# Nanobody substitutions at a site on lipoprotein LpqN

This site on LpqN, a lipoprotein from Mycobacteriaceae, posed a mixed chemical problem. Its strands and loops placed small nonpolar patches among acidic, basic and neutral polar groups, so a binder had to cover hydrophobic surface without stranding the charges nearby. The binder was a 120-residue nanobody. All structures and effects on binding were computed, and none was measured.

Target sequence: MTTTPRTRNLAAVTLLVTALAATACDHQVGVPSASSSAPAVLAPPTPPTTTSKASSTPAKAPQQPLDYTRLLLEGRDISSATDTYTAQPATPNPGTKTGAEVLLVNSDQTKAVNILLAALPDPAAAPSALQEAQANLATAVTGGQPQPFPVGSGGTVVSGTSPDGTKSVTVLLFTEGAALARIEFDGVPGQPAVRDFVTNVGQKQDIALRVGLGTTNGPA

Starting nanobody: QVQLQESGGGLVQAGGSLRLSCAASGSTISGYIMGWYRQAPGKQRELLASITSRGSTYYADSVKDRFTISRDNAKNTVYLQINSLKPEDTAVYYCNSVIIGSRGKTASYWGQGTQVTVSS

Backbone model:
Amino acid sequence: MTTTPRTRNLAAVTLLVTALAATACDHQVGVPSASSSAPAVLAPPTPPTTTSKASSTPAKAPQQPLDYTRLLLEGRDISSATDTYTAQPATPNPGTKTGAEVLLVNSDQTKAVNILLAALPDPAAAPSALQEAQANLATAVTGGQPQPFPVGSGGTVVSGTSPDGTKSVTVLLFTEGAALARIEFDGVPGQPAVRDFVTNVGQKQDIALRVGLGTTNGPA
Amino acid sequence: QVQLQESGGGLVQAGGSLRLSCAASGSTISGYIMGWYRQAPGKQRELLASITSRGSTYYADSVKDRFTISRDNAKNTVYLQINSLKPEDTAVYYCNSVIIGSRGKTASYWGQGTQVTVSS
């Protein structure tokens, strides 16, 4: 369980949660009287004094917003000896929503995996987000019924065909913390994705989310 | 852009056979998954058979012992041999081409269809 120690010593942090809003207001807002157009900006020029942390408590919040493209699976994560997948370039923040999307396609273009990760405002939003995503499944897959699936929280799978009938489609939905994942498996008409493959891909993506969301700067 | 044209349909007696052809133009089909579908009046279009670019085939259970799909990339054509025809095989037969993993609707093209009518 050495990987579990990702929880920061937020001992000093929690507190600042609040600060966020407040800080915005009372603080940096630079009293209107001063049109701090240029200046403050350079505030952090010499940044980084604060590279190391030992004692400073909450002063060292992560500096970068979470980059969801680093949480996506890559081709090697889902390839096998007989079926090689290549990821196309990831799309950050698809449709102006915080998150990421990637399409992975096998070498003869008979299978594809589309992974969409969406950030949620907090983990409590997960049930509503899942329900919304489930309500929209008919735009991608017909001819099947949602079933529970052992991936993440609220894991749900539907297998069937694309609405135009030209592909087999399986959609897996789940949440992990404050992220919603939607994974679509497209394949040759009449040949749905094998359940073990859906499970393995889903579990790998769930692990990547669990690890990456547990730290403010997930691994690249 | 791929344009697909089916041919070979017509009126046939029960127990008979037809060979349907799907000729492609505008682009080669060599990289596409090709499929045959049919639609009877008042029914949903159904997949009958598909063949990948490497020649792997799939057949719906309702036809797998009577229908055979094949492709000839040199002639840019896909075939469906339909044997032991029954009146319930009466439908419009459609050819389709698709690439999995291509974005948008440019990944899929349909033909105009050819009528097959099976009389008793």

Numbering runs sequentially along each chain and follows no antibody scheme. At the start, the nanobody's Ile100, in CDR3, lay against target residues 110 to 112, Lys167, Asp186 and Gly187. Its Ile33 (CDR1) and Thr52 (CDR2) covered the target's Thr110 and Val188, and its Arg54 (CDR2) formed a salt bridge with the target's Asp108. Each trial made several nanobody substitutions together in the current lead, the best design up to that point.

1. Changing tyrosine 58 to aspartate and isoleucine 99 to proline gave much lower predicted affinity, and the complex could not be modelled reliably. The CDR2 tyrosine had rested on the target's Gly190 and Gln191, and the CDR3 isoleucine on its Gln109. Aspartate may have been too short and polar to replace the ring, or proline may have distorted the loop. The starting design remained the lead.

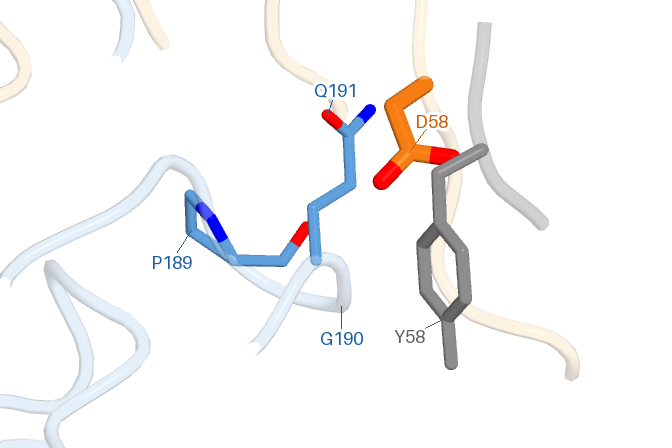
Tyrosine 58 to aspartate beside target Pro189, Gly190 and Gln191, with the old side chain gray, the new one orange and target residues blue. Each close-up shows one of several predicted models, with close polar atoms joined by dashes; the text follows the consensus of the predictions, so the two can differ.

2. With serine 53 to proline, glycine 55 to aspartate and isoleucine 100 to phenylalanine, predicted affinity was higher. Phe100 covered much the same patch as isoleucine and reached the target's Val105, though it lost contact with Lys167 and a backbone hydrogen bond to Gln109. The nanobody shifted, and its Gly101 and Gly104 gained backbone hydrogen bonds to target Gln88. In CDR2, Pro53 only grazed the target and Asp55 made no lasting contact, so the broad ring was a plausible, unproven source of the gain. All three substitutions were carried forward.

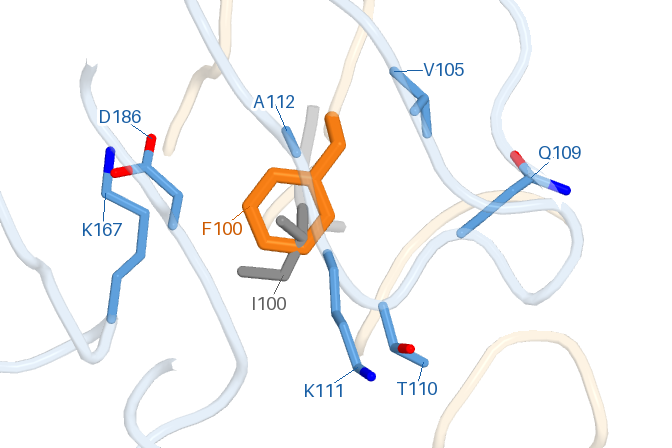
Isoleucine 100 to phenylalanine among target Val105, Gln109, Thr110, Lys111, Ala112, Lys167 and Asp186.

3. Glycine 31 to glutamine and serine 108 to histidine left predicted affinity far lower, with no dependable binding arrangement. The CDR3 serine had hydrogen-bonded to the target's Asp164, a bond that a bulky ring might not reproduce. The CDR1 glycine had only brushed target Gln109. Both substitutions were dropped.

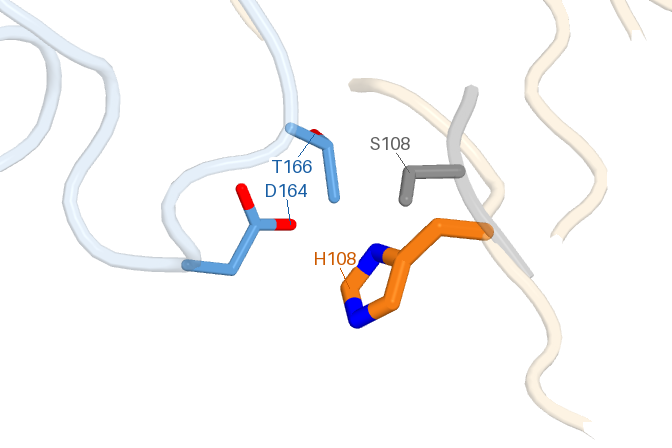
Serine 108 to histidine near target Asp164 and Thr166.

4. Arginine 54 to lysine, phenylalanine 100 to leucine and threonine 106 to proline also made predicted affinity much lower. No trustworthy complex emerged, and the lead stood. Lysine preserved the charge facing the target's Asp108, so suspicion fell more on CDR3, where leucine offered less surface than the ring and proline replaced a threonine that had touched target Lys167.

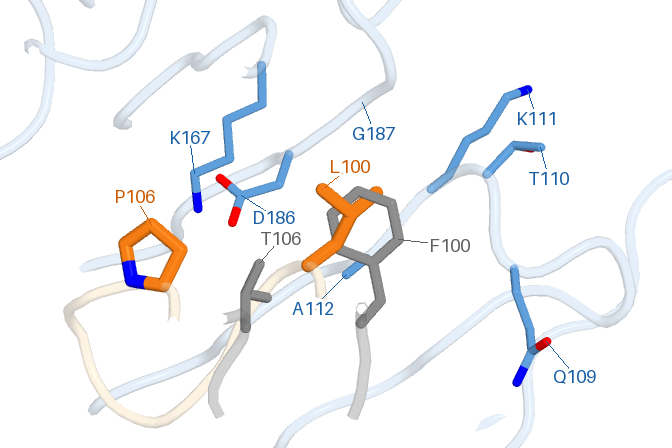
Phenylalanine 100 to leucine and threonine 106 to proline, with target residues 109 to 112, Lys167, Asp186 and Gly187.

5. Predicted affinity was lower after arginine 54 to tyrosine, valine 98 to leucine and serine 108 to threonine. In a shifted complex, Tyr54 still lay against the target's Asp108 but could not form the salt bridge, and Thr108 lost serine's hydrogen bond to target Asp164. Leu98, in CDR3, touched target Lys167 as valine had. The lost polar bonds seemed the likeliest cause, and the variant was set aside.

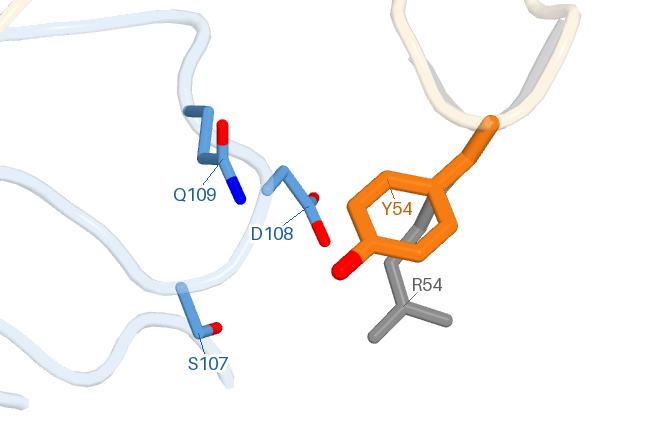
Arginine 54 to tyrosine near target Ser107, Asp108 and Gln109, with the old binder laid onto the new pose.

6. Arginine 54 to glutamine, phenylalanine 100 to tryptophan and lysine 105 to methionine produced far lower predicted affinity and left the nanobody's placement uncertain. Glutamine removed the charge paired with the target's Asp108, and tryptophan may have been too large for the patch around target Ala112. The CDR3 lysine had made only glancing contacts. The lead was unchanged.

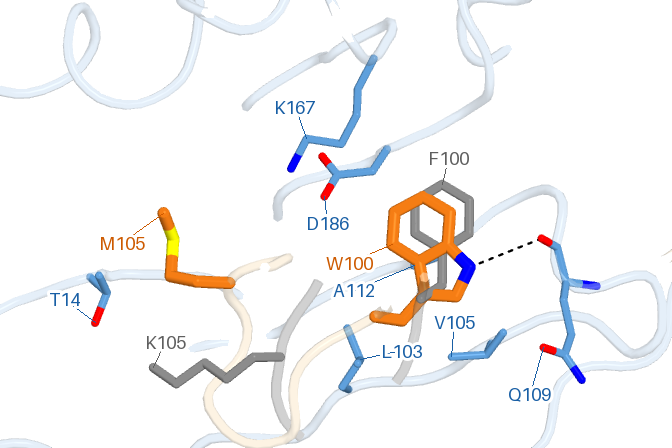
Phenylalanine 100 to tryptophan and lysine 105 to methionine, with target residues including Leu103, Val105, Gln109 and Ala112.

7. For asparagine 96 to threonine, phenylalanine 100 to leucine and glycine 104 to lysine, predicted affinity was much lower. The nanobody moved, and each of these CDR3 positions gave something up. Thr96 left the target's Thr166, Leu100 no longer reached its Val105, Gln109 or Ala112, and Lys104 lost the backbone bond to its Gln88. Leucine appeared to fill the patch less well than phenylalanine. None of the three was kept.

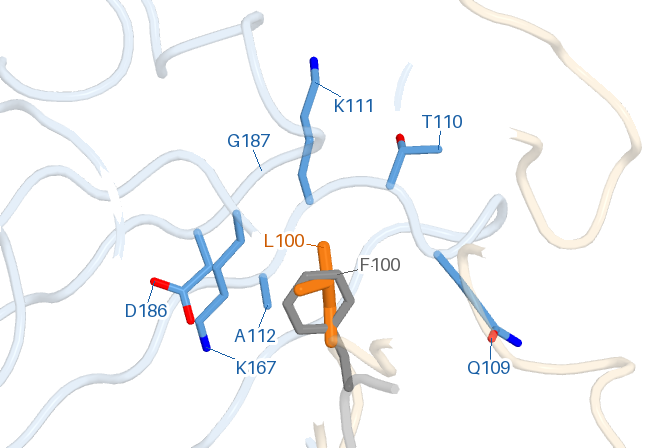
Phenylalanine 100 to leucine beside target residues 109 to 112, Asp186 and Gly187, with the old binder laid onto the new pose.

8. Arginine 54 to lysine with glycine 101 to proline gave higher predicted affinity. Lys54 retained the salt bridge to the target's Asp108, and Pro101 retained the backbone bond to its Gln88. As the complex adjusted, the nanobody's Phe100 took up contact with target Lys167 while its Thr106 let go. Such similar contacts explained little, although proline may have stiffened CDR3 in a useful shape. This variant became the current lead.

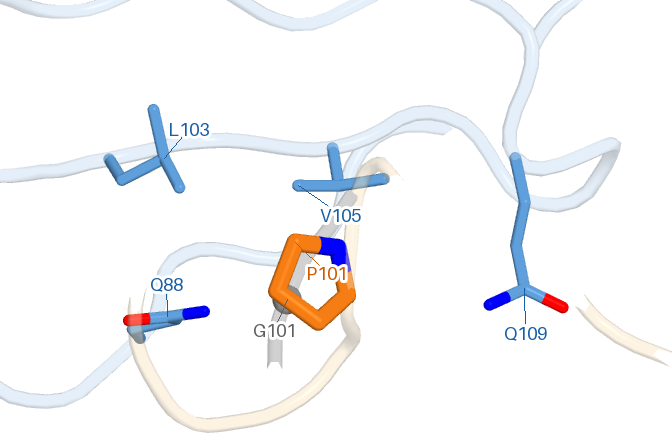
Glycine 101 to proline near target Gln88, Leu103, Val105 and Gln109, with the old binder laid onto the new pose.

9. Serine 102 to phenylalanine, glycine 104 to arginine and lysine 105 to asparagine made predicted affinity far lower. Phe102, in CDR3, settled on the target's Ala112, Lys167, Asp186 and Gly187, the patch Phe100 had occupied in the lead. Arg104 paired with target Glu101 and hydrogen-bonded to Asn114, but also approached the like-charged Arg182. Asn105 hardly touched the target. The rearrangement cost the nanobody's Lys54 its salt bridge, and the losses apparently outweighed the new contacts. The variant was discarded.

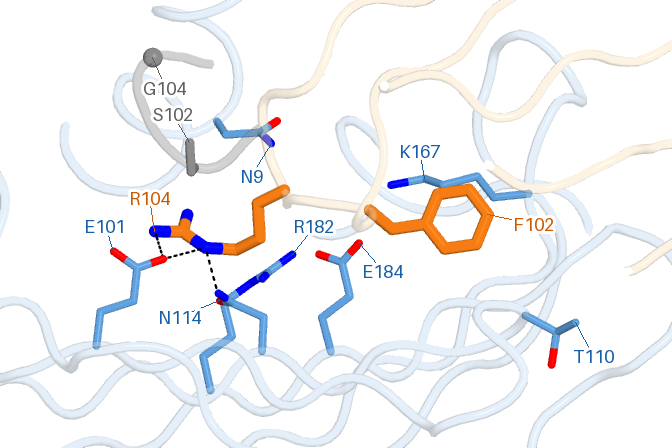
Glycine 104 to arginine and serine 102 to phenylalanine, with target Glu101, Asn114, Lys167, Arg182 and Glu184 and the old binder laid onto the new pose.

10. Isoleucine 99 to arginine and glycine 104 to arginine likewise gave much lower predicted affinity. Arg99 gained a hydrogen bond to the target's Gln109, and Arg104 traded the backbone bond to its Gln88 for a salt bridge with Glu101. However, the nanobody shifted, pulling its Val98 off target Lys167 and its Phe100 off target Val105. The new polar bonds apparently did not make up for the disturbance, and the lead was retained.

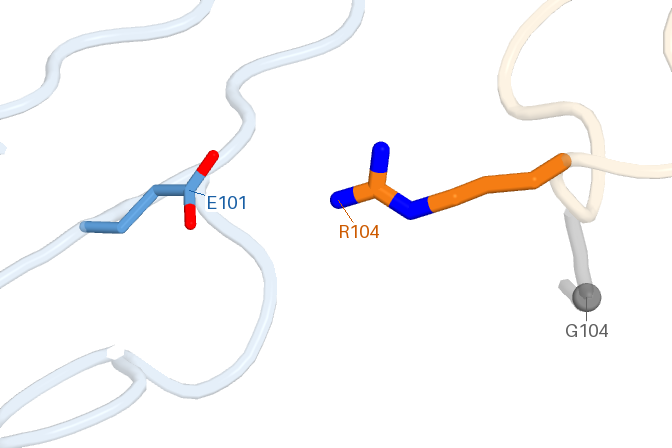
Glycine 104 to arginine near target Glu101, with the old binder laid onto the new pose.

11. Predicted affinity was higher with methionine 34 to valine, isoleucine 99 to arginine and serine 102 to proline. Arg99 again hydrogen-bonded to the target's Gln109, suggesting that it had not been the main problem in trial 10. Pro102, replacing a serine with little contact, lay against Gln109 too and made a backbone bond to target Gln88. Position 34, in CDR1, stayed out of the interface. A shift also brought the nanobody's Ile33 and Pro53 onto target Thr110. All three substitutions entered the lead.

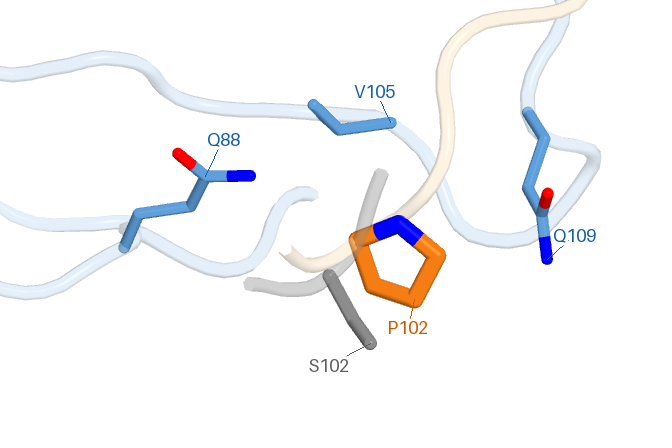
Serine 102 to proline beside target Gln88, Val105 and Gln109.

12. Proline 53 to threonine, phenylalanine 100 to lysine and proline 102 to valine resulted in far lower predicted affinity, without a credible bound structure. Lysine put a positive charge where the ring had lain among the target's Ala112, Lys111 and Lys167, probably a poor match despite the nearby Asp186. The prolines had touched target Thr110 and Gln109 and may also have braced their loops. Nothing was carried forward.

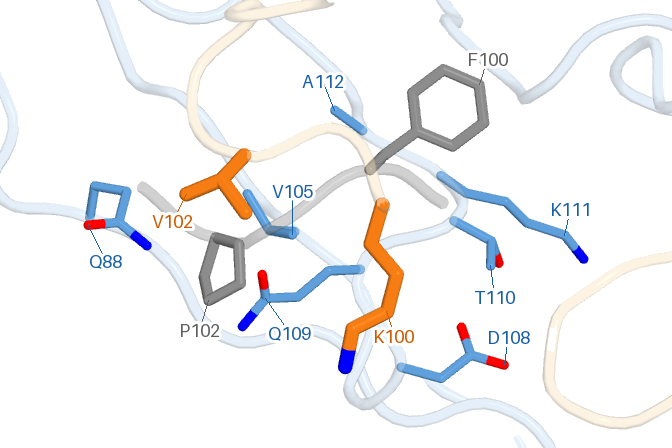
Phenylalanine 100 to lysine and proline 102 to valine, with target Gln88, Val105 and residues 108 to 112.

13. After lysine 54 to threonine, arginine 99 to isoleucine and proline 101 to glycine, predicted affinity was much lower. The short, neutral Thr54 scarcely reached the target's Asp108, and Ile99 touched its Gln109 but had no polar side chain to bond with it. Gly101 and the neighbouring Pro102 both lost their backbone bonds to target Gln88, consistent with a looser CDR3. The current lead stayed in place.

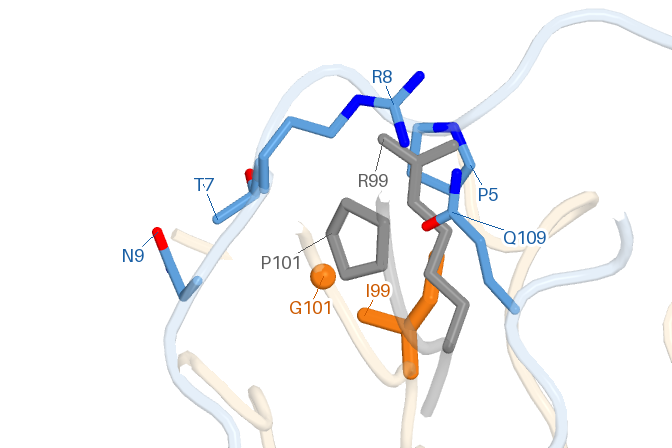
Proline 101 to glycine and arginine 99 to isoleucine, with target Pro5, Thr7, Arg8, Asn9 and Gln109.

14. Valine 98 to arginine and phenylalanine 100 to asparagine gave lower predicted affinity. Where valine had made little contact, Arg98 hydrogen-bonded to the backbone of the target's Thr166 and Gly187. Asn100 kept the backbone bond to target Gln109, which Phe100 had regained by this stage, but covered only Val105 of the ring's former patch. The arginine may have softened that loss. Neither substitution was adopted.

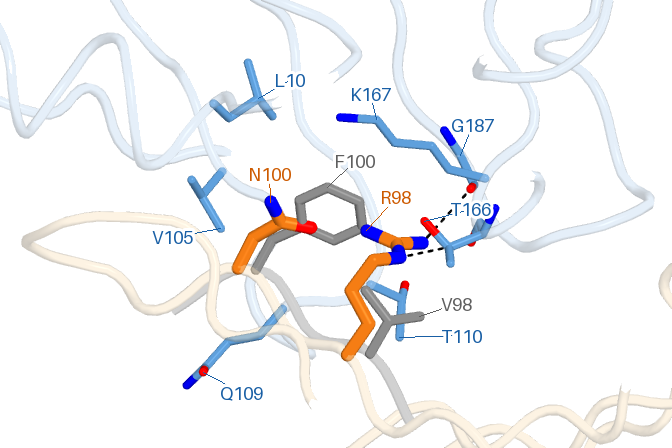
Phenylalanine 100 to asparagine and valine 98 to arginine, with target Val105, Gln109, Thr110, Thr166, Lys167 and Gly187.

15. Isoleucine 33 to histidine, phenylalanine 100 to glycine and arginine 103 to asparagine left predicted affinity far lower. Lacking a side chain, Gly100 abandoned nearly all of the ring's contacts, probably the main cost. His33 gained a hydrogen bond to the backbone of target Gln109 but lost Pro189, and Asn103, in CDR3, met target Leu103. The nanobody's Pro102 moved onto target Thr110 and Lys167, while its Arg99 lost the bond to Gln109. The lead stood.

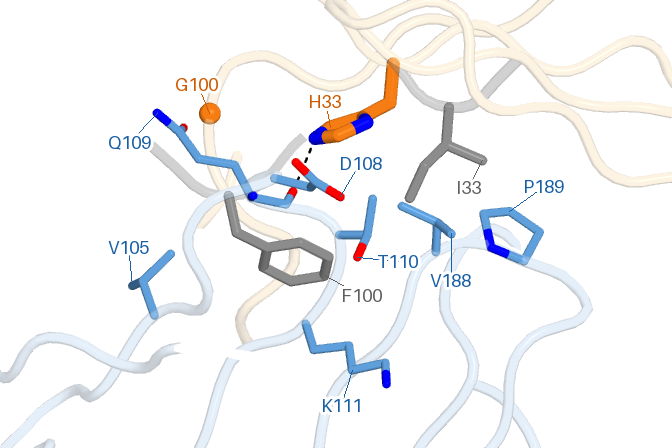
Phenylalanine 100 to glycine and isoleucine 33 to histidine, with target Val105, Gln109, Thr110, Val188 and Pro189.

16. With valine 98 to leucine, arginine 103 to glycine and glycine 104 to tryptophan, predicted affinity was higher. Trp104 spread over the target strand at Glu101, Val102 and Leu103, which glycine had at most skimmed, and the longer Leu98 reached target Lys167. Position 103 remained marginal, though glycine may have helped the loop turn. The added nonpolar contact seemingly outweighed Phe100 leaving target Val105 and Pro102 leaving target Gln88 and Gln109. This became the current lead.

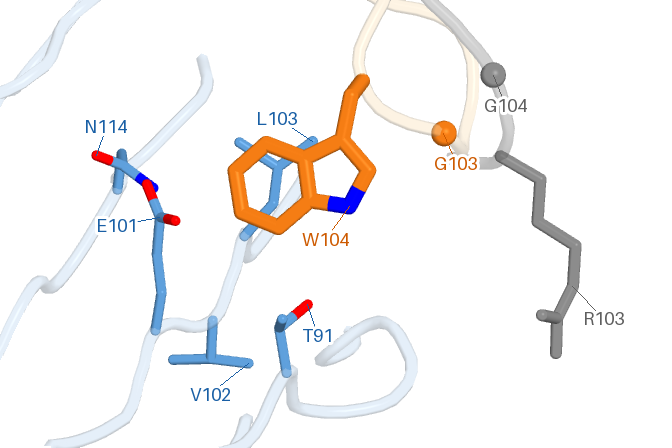
Glycine 104 to tryptophan and arginine 103 to glycine, with target Thr91, Glu101, Val102, Leu103 and Asn114 and the old binder laid onto the new pose.

17. Proline 53 to threonine, arginine 99 to histidine and lysine 105 to glutamine gave much lower predicted affinity, and no convincing complex was found. Pro53 had sat on the target's Thr110, and histidine may have been too short to reproduce arginine's hydrogen bond to its Gln109. Lys105 had merely brushed target Arg6. The substitutions were dropped.

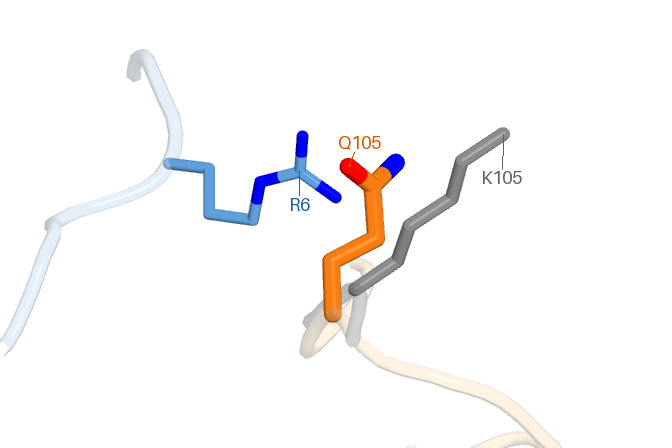
Lysine 105 to glutamine near target Arg6, with the variant laid onto the earlier design's pose.

The best design overall came from trial 16 and combined the substitutions of trials 2, 8, 11 and 16. Its interface was modelled with confidence, and its predicted affinity was much higher than that of the starting nanobody.

Final nanobody: QVQLQESGGGLVQAGGSLRLSCAASGSTISGYIVGWYRQAPGKQRELLASITPKDSTYYADSVKDRFTISRDNAKNTVYLQINSLKPEDTAVYYCNSLRFPPGWKTASYWGQGTQVTVSS

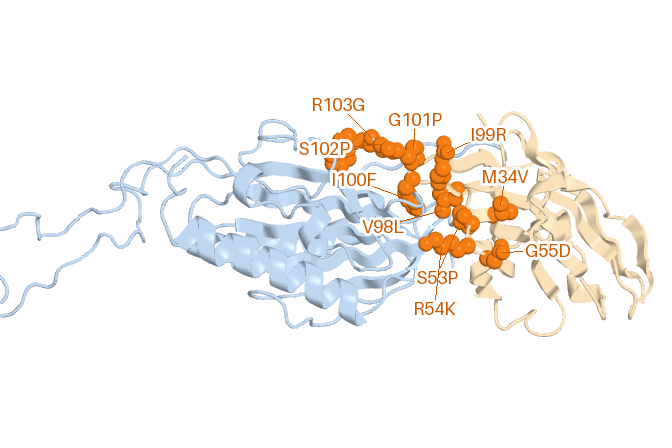
The whole final complex, with the target pale blue, the nanobody pale orange and side chains that differ from the start shown as orange spheres.

No substitution was tested alone, so the target's preferences were inferred from combinations. The predictions favored phenylalanine at nanobody position 100, covering target residues 109 to 112, Lys167, Asp186 and Gly187. They favored lysine or arginine at 54, facing target Asp108, and arginine at 99, bonding to target Gln109. Tryptophan at 104 suited the target strand from Glu101 to Leu103, and leucine at 98 could reach target Lys167. Prolines at 53, 101 and 102 accompanied gains, possibly by holding the loops in shape. Around these, the nanobody's Ile33, Leu47, Thr52 and Tyr58 covered the target loop from Val188 to Gly190, while its Tyr37 and Ser50 hydrogen-bonded to the target backbone.

The predictions argued against replacing Phe100 with smaller, larger or charged side chains, removing the positive charge at 54, or giving up the prolines. They also disfavored variants with lysine or arginine at 104, even where arginine formed a salt bridge with the target's Glu101.